Designing a minibinder for a BolA family regulator

How can a small helical protein grip a surface where charged side chains, nonpolar patches and exposed backbone lie side by side? That is the problem posed by this site on a BolA family transcriptional regulator from Pseudomonadota. Covering nonpolar atoms is generally favorable, but any polar group stripped of water needs a new partner.

Target sequence: MIAAEIEARLRAELAPLALAIRDDSAQHAGHAGAREGGHFHVAVVSDRFTGLQRLARHRLVYHCLSDLMQRGIHALTIDARTPGESASGQA

Starting binder, 89 residues: SEEELKELEETIEIFRGVVKIGWKLIFILDELSLKTLYKIRKIYRDSIKALEFYIKKFSKYDVTELKFQKRQTEQNLSDANDVIAEKEQ

Predicted structure:
Amino acid sequence: MIAAEIEARLRAELAPLALAIRDDSAQHAGHAGAREGGHFHVAVVSDRFTGLQRLARHRLVYHCLSDLMQRGIHALTIDARTPGESASGQA
Amino acid sequence: SEEELKELEETIEIFRGVVKIGWKLIFILDELSLKTLYKIRKIYRDSIKALEFYIKKFSKYDVTELKFQKRQTEQNLSDANDVIAEKEQ
């Protein structure tokens, strides 16, 4: 249930306008050797990123998850945007 | 073979270590000298090339973990490049 803990932390700390967590761990769970760590991609839109360059946004996300990063997470990549960036229609 | 699977698992463990070190480095990248940052960039670039090699080498097996390790290392490299670009100005 690491994905649910990630979601709860990010909602509590970043008050996101949009949050999507892709849990890629199940994509290889069928192998006889059970996987013990999670692989996640986090797409988060928050006003808390306003004025922050990309590195600072990544630091903020990882800081929100700091104890979880030490247990149960093998990979976590981040797409962190402000509402203005999300609303720009970057298609 | 069992031997190839063991080698795959050992390779995964090596790059798991690289990913974890990368997460610690994120918090101090802007405190490092350009000389040190160039070395870190080279390490990430070489790691990505090695991961590409092992993904191909073990392609008949489940290489999804190596693919995630490559994506994480690419993000870490992108962050290092941003700091390098800022310091070179």
């Amino acid at each position: 249930m690491i994905a649910a803990e990630i979601e709860a932390r990010l909602r509590a700390e970043l008050a996101p306008l949009a949050l999507a967590i892709r849990d890629d761990s199940a994509q290889h769970a069928g192998h006889a050797g059970a996987r013990e760590g999670g692989h996640f991609h986090v797409a988060v839109v928050s006003d808390r990123f306003t004025g922050l360059q990309r590195l600072a946004r990544h630091r903020l996300v990882y800081h929100c998850l700091s104890d979880l990063m030490q247990r149960g997470i093998h990979a976590l990549t981040i797409d962190a945007r402000t509402p203005g960036e999300s609303a720009s229609g970057q298609a | 073979s069992e031997e190839e699977l063991k080698e795959l698992e050992e390779t995964i463990e090596i790059f798991r270590g690289v990913v974890k070190i990368g997460w610690k480095l994120i918090f101090i990248l802007d405190e490092l000298s350009l000389k040190t940052l160039y070395k870190i960039r080279k390490i990430y670039r070489d790691s990505i090339k090695a991961l590409e090699f092992y993904i191909k080498k073990f392609s008949k097996y489940d290489v999804t973990e190596l693919k995630f390790q490559k994506r994480q290392t690419e993000q870490n490299l992108s962050d290092a490049n941003d700091v390098i670009a800022e310091k070179e100005q």

The binder meets the target with its first and third helices. Each mutant is compared with the parent sequence, meaning the best design so far, and its swaps are kept only where stated. All structures and effects on binding here come from a model, with nothing measured in the laboratory.

1. What does D79L do, when D79 in the binder's third helix forms a salt bridge with target R54, touches L55 and hydrogen-bonds to H58? Prediction: The mutant scores far above the start and becomes the parent sequence. Leucine rests against the same target residues, suggesting that nonpolar contact here more than repays the lost polar bonds.

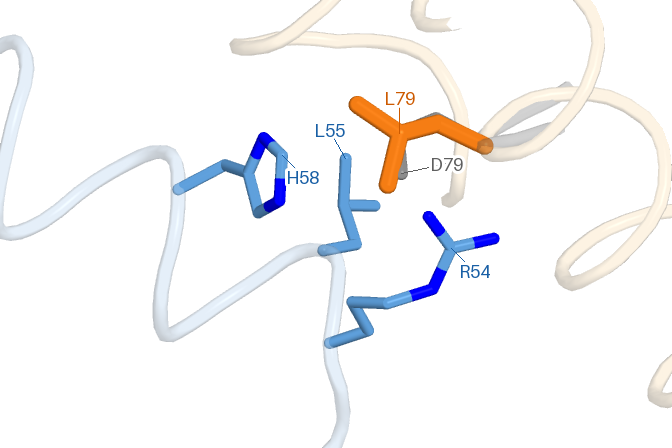
D79L beside target R54, L55 and H58, with the old side chain gray, the new one orange and the target's residues blue. Here and below, any dashes link polar atoms that lie close in one sampled model; the discussion ignores those that don't recur across predictions.

2. How does E65R+L79P fare, given that binder E65 hydrogen-bonds to target H39 and L79 covers target R54, L55 and H58? Prediction: By the model, binding is far less likely. The binder cannot be placed reliably. Proline may disrupt the third helix, though the arginine could also contribute.

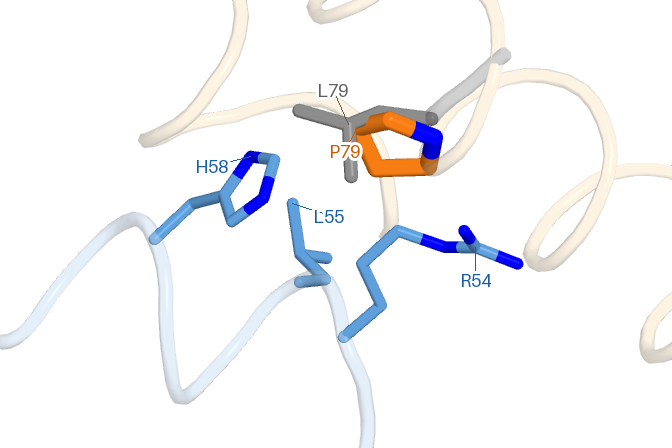
L79P with target R54, L55 and H58.

3. What follows from F68D+D82E in the third helix, where F68 lies against target D24 and H39, and D82 pairs with target R54? Prediction: It scores below the parent sequence. D68 hydrogen-bonds to target H39 and E82 keeps the salt bridge, but binder S78 loses its backbone bond to R54. Placing an acid near target D24 may also be costly.

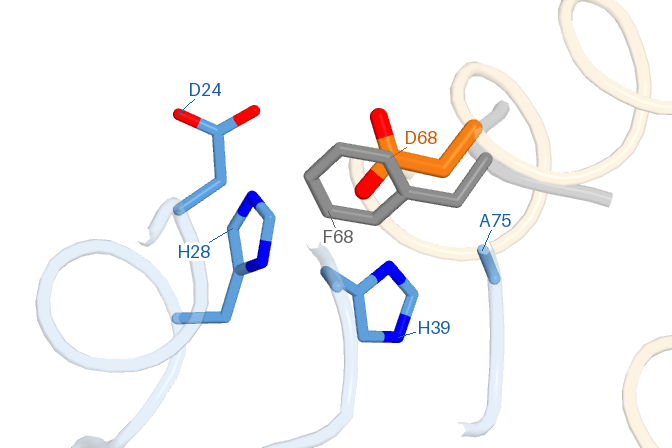
F68D with target D24, H28, H39 and A75.

4. What about F27L+L79M, which replaces a first-helix ring touching target R59 and Y62, along with the leucine beside target L55? Prediction: This mutant scores far below the parent sequence. Methionine keeps the leucine's partners, whereas L27 retains only a backbone bond to target R59. Lost ring packing is a plausible cause, although the swaps are not separated.

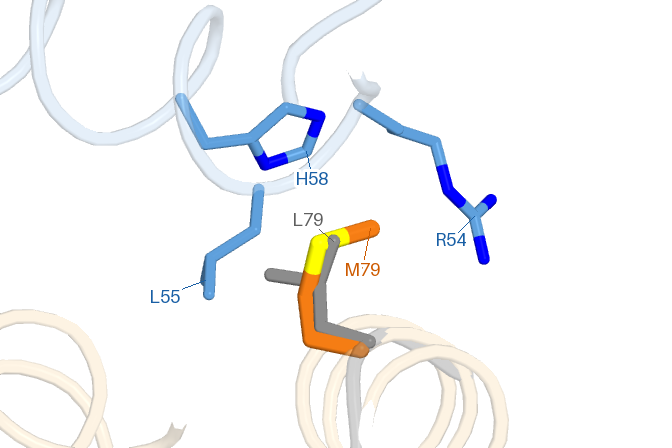
L79M with target R54, L55 and H58.

5. Binder S78 hydrogen-bonds to target R54, next to the patch that L79 covers, so what does S78E+L79N do? Prediction: The model finds it less likely to bind. E78 gains a salt bridge with target R54, and N79 hydrogen-bonds to target H58 but leaves R54. The new polar bonds may not repay the loss of leucine's packing.

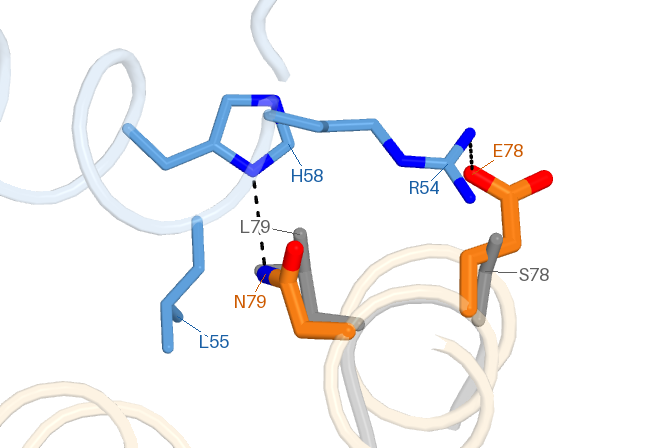
S78E+L79N with target R54, L55 and H58.

6. How does W23F compare, when this first-helix tryptophan spans target Y62, M69, I73, H74 and A75? Prediction: It scores about level with the parent sequence, which keeps W23. Phenylalanine still reaches target Y62, M69 and A75, so a smaller ring seems sufficient.

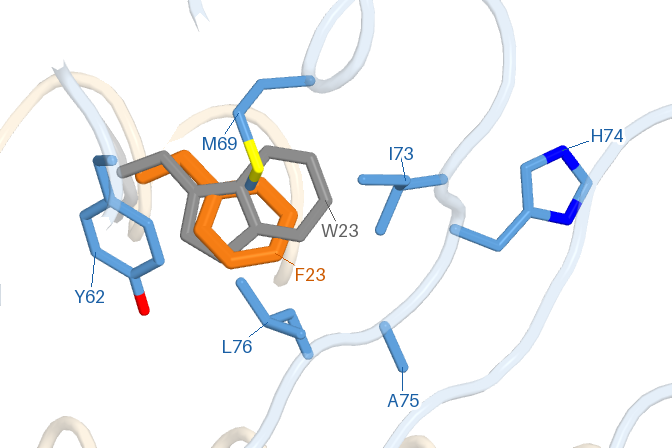
W23F with target Y62, M69, I73, H74 and A75.

7. What comes of I28Y+D82V, where binder I28 only grazes target R59 and D82 forms a salt bridge with target R54? Prediction: Binding is far less likely, by the model. Y28 stays peripheral, V82 has no lasting partner, and binder S78 loses its backbone bond to R54. The missing charge pair may explain the drop, though tyrosine's bulk could matter too.

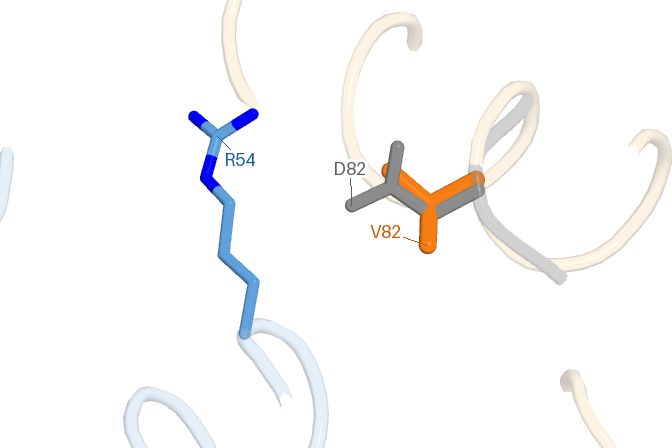
D82V with target R54.

8. Where does W23Y+Q75R land? Binder W23 covers the patch around target M69, while third-helix Q75 hydrogen-bonds to target Y62 and the backbone of L76 and I78. Prediction: It scores far below the parent sequence. The modelled complex is too uncertain to show contacts. Arginine may fit poorly in glutamine's place, or tyrosine's hydroxyl may be hard to bury.

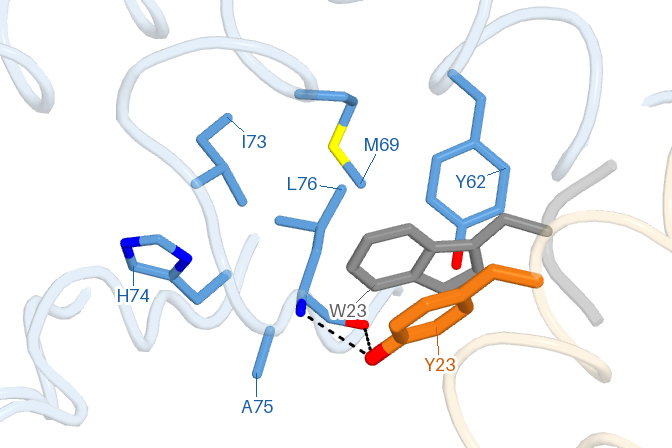
W23Y with target Y62, M69, I73, H74 and A75.

9. What happens with E65T+F68S, when both original residues contact target H39 and F68 also meets target D24? Prediction: The pair scores above the parent sequence and is carried forward. S68 hydrogen-bonds to target H39, while T65 hardly reaches the surface. Binder R16 now pairs with target E36, binder D62 meets target H28, and binder T64 shifts to target A26. Smaller side chains may let this end settle against the target's loops.

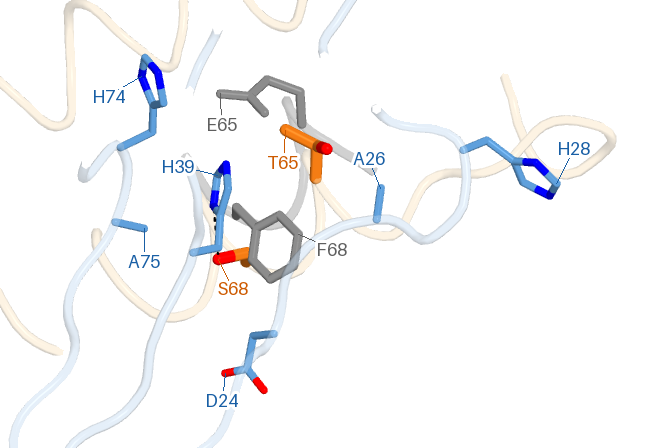
E65T+F68S with target D24, A26, H28 and H39.

10. What is the effect of E9S+D62Y, where first-helix E9 skims target A32 and D62, in a binder loop, touches target H28? Prediction: The chance of binding is about unchanged in the model. The new tyrosine still meets H28, and S9 has no stable contact. Binder R16 and S68 lose their bonds to target E36 and H39, with little apparent net cost.

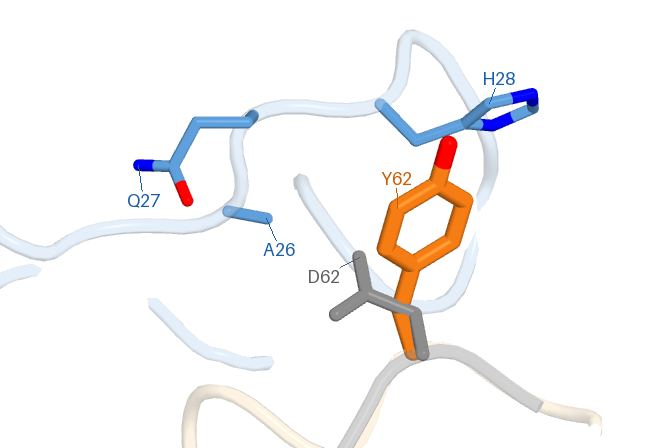
D62Y with target A26, Q27 and H28.

11. How does I28L+Q75V fare, given that binder I28 brushes target R59, while Q75 lies against target T77 and hydrogen-bonds to H58 and the I78 backbone? Prediction: The mutant scores far below the parent sequence. L28 remains marginal, and V75 scarcely reaches target H58. Valine's short, nonpolar side chain cannot replace glutamine's bonds, which is the likelier cause.

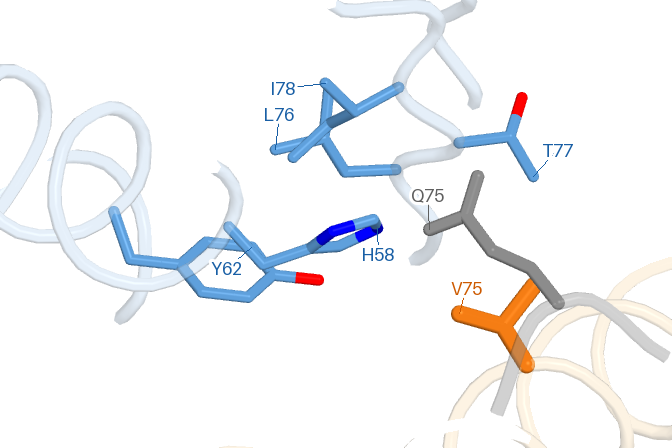
Q75V with target H58, Y62, L76, T77 and I78.

12. What does S78E do alone, replacing the serine that hydrogen-bonds to target R54? Prediction: It scores about the same, and serine stays. A salt bridge to R54 takes over in a seemingly even trade. This points to L79N as the liability in mutant 5, although the parent sequence has since changed.

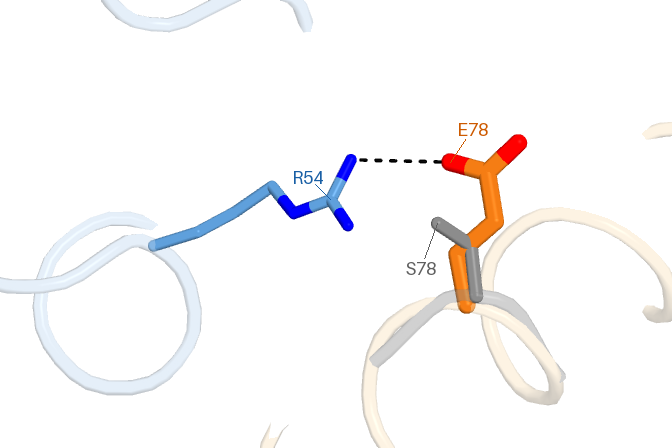
S78E with target R54.

13. What about R16T+D82Y, when first-helix R16 pairs with target E36 and binder D82 with target R54? Prediction: This mutant is less likely to bind, by the model. T16 loses regular contact, and Y82 hydrogen-bonds to target Q53 instead of pairing with R54. Either missing salt bridge could matter, and binder S78 again loses its backbone bond to R54.

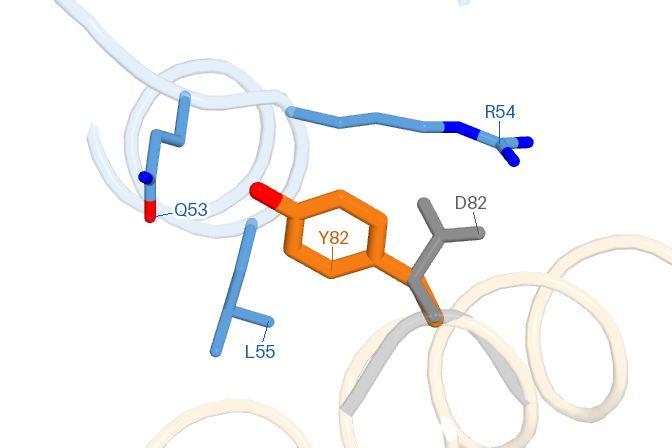
D82Y with target Q53, R54 and L55.

14. Where does D62Y+Q75F land, with binder D62 touching target H28 and Q75 bonded to target H58 and the I78 backbone? Prediction: It scores far below the parent sequence. The tyrosine moves to target H31, and F75 leans on target H58, T77 and I78 without hydrogen bonds. Since D62Y is tolerated in mutant 10, the loss of glutamine probably dominates.

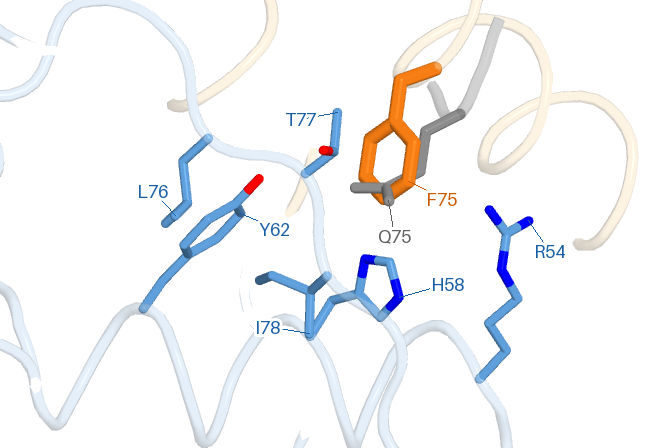
Q75F with target H58, Y62, T77 and I78.

15. What follows from W23F+F27W, where binder W23 hydrogen-bonds to target Y62 and covers the M69 patch, and F27 rests on target R59 and Y62? Prediction: Scoring above the parent sequence, this mutant replaces it. F23 contacts target Y62, M69, H74 and A75, while W27 keeps the old partners and extends to target H63. The exchanged rings may fit this target helix more closely.

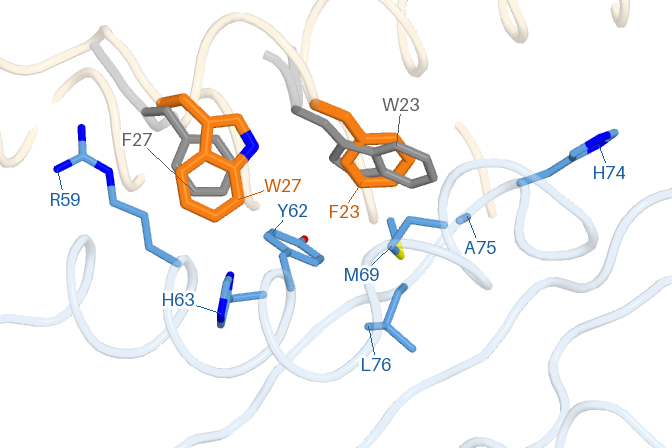
W23F+F27W with target R59, Y62, H63, M69, H74 and A75.

16. What does R16Y+L79D do, now that binder R16 only skims target R35, E36 and H74, while L79 still covers target R54, L55 and H58? Prediction: The mutant scores about level with the parent sequence. Y16 lies against target R35 and H74 and hydrogen-bonds to H39, while D79 touches target L55 and bonds to H58. Given mutant 1, tyrosine's new contacts may offset the loss of leucine.

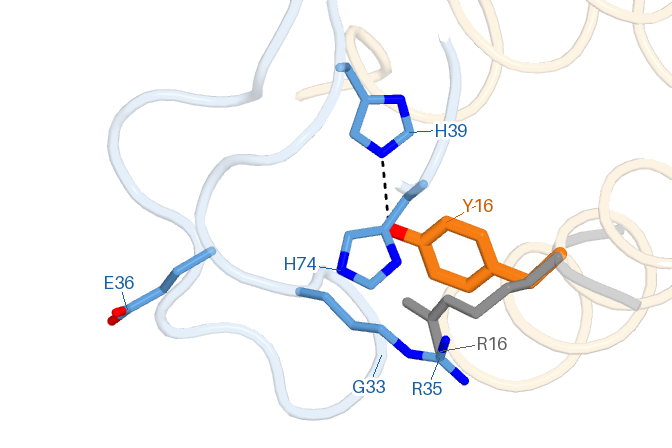
R16Y with target R35, E36, H39 and H74.

17. How does W27F compare, when binder W27 touches target R59, Y62 and H63? Prediction: Binding is about as likely as before, by the model, and W27 stays. Phenylalanine gives up only the H63 contact. Because W23F alone is also neutral, the contacts do not fully explain the gain in mutant 15.

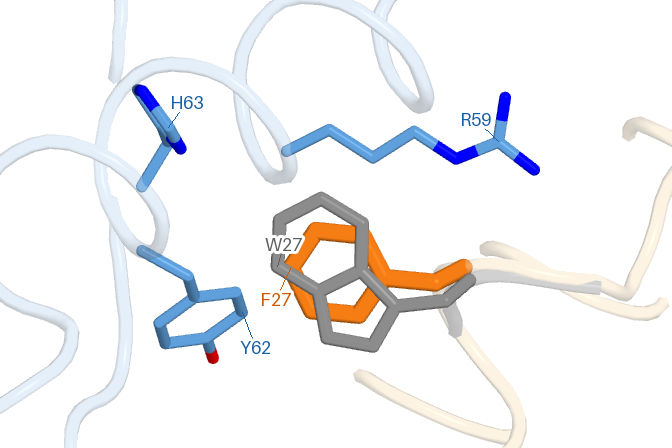
W27F with target R59, Y62 and H63.

The best design overall is mutant 15, which carries W23F+F27W+E65T+F68S+D79L. It scores far above the start, and its interface is predicted with confidence.

Final binder: SEEELKELEETIEIFRGVVKIGFKLIWILDELSLKTLYKIRKIYRDSIKALEFYIKKFSKYDVTTLKSQKRQTEQNLSLANDVIAEKEQ

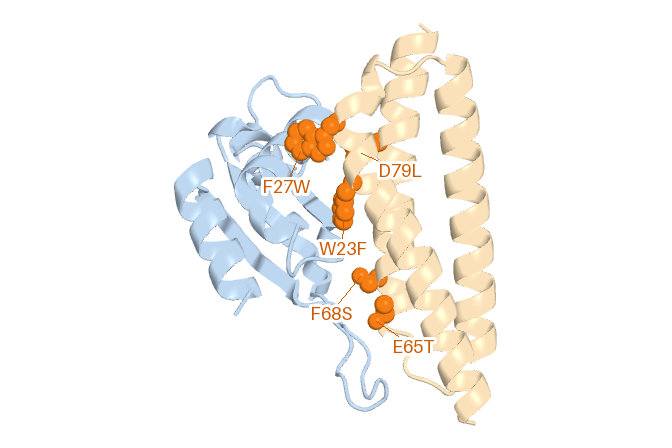
The whole final complex, with the target pale blue, the binder pale orange and side chains that differ from the start as orange spheres.

For this target, the predictions favor aromatic rings at binder positions 23 and 27, covering the surface around target R59, Y62 and M69. Binder D30 pairs with R59 nearby, though it is never varied. On the third helix they favor glutamine at 75 to hydrogen-bond with target H58, Y62 and the strand backbone, leucine at 79 to cover target R54, L55 and H58, and aspartate at 82 to pair with R54. Small polar residues at binder positions 65 and 68 are favored as a pair, and position 78 accepts serine or glutamate.

The predictions argue against replacing binder Q75 or D82, removing the ring at 27, placing an acid at 68 or putting proline in the third helix. Each of these cautions rests on paired swaps, so the blame on any single residue remains an inference.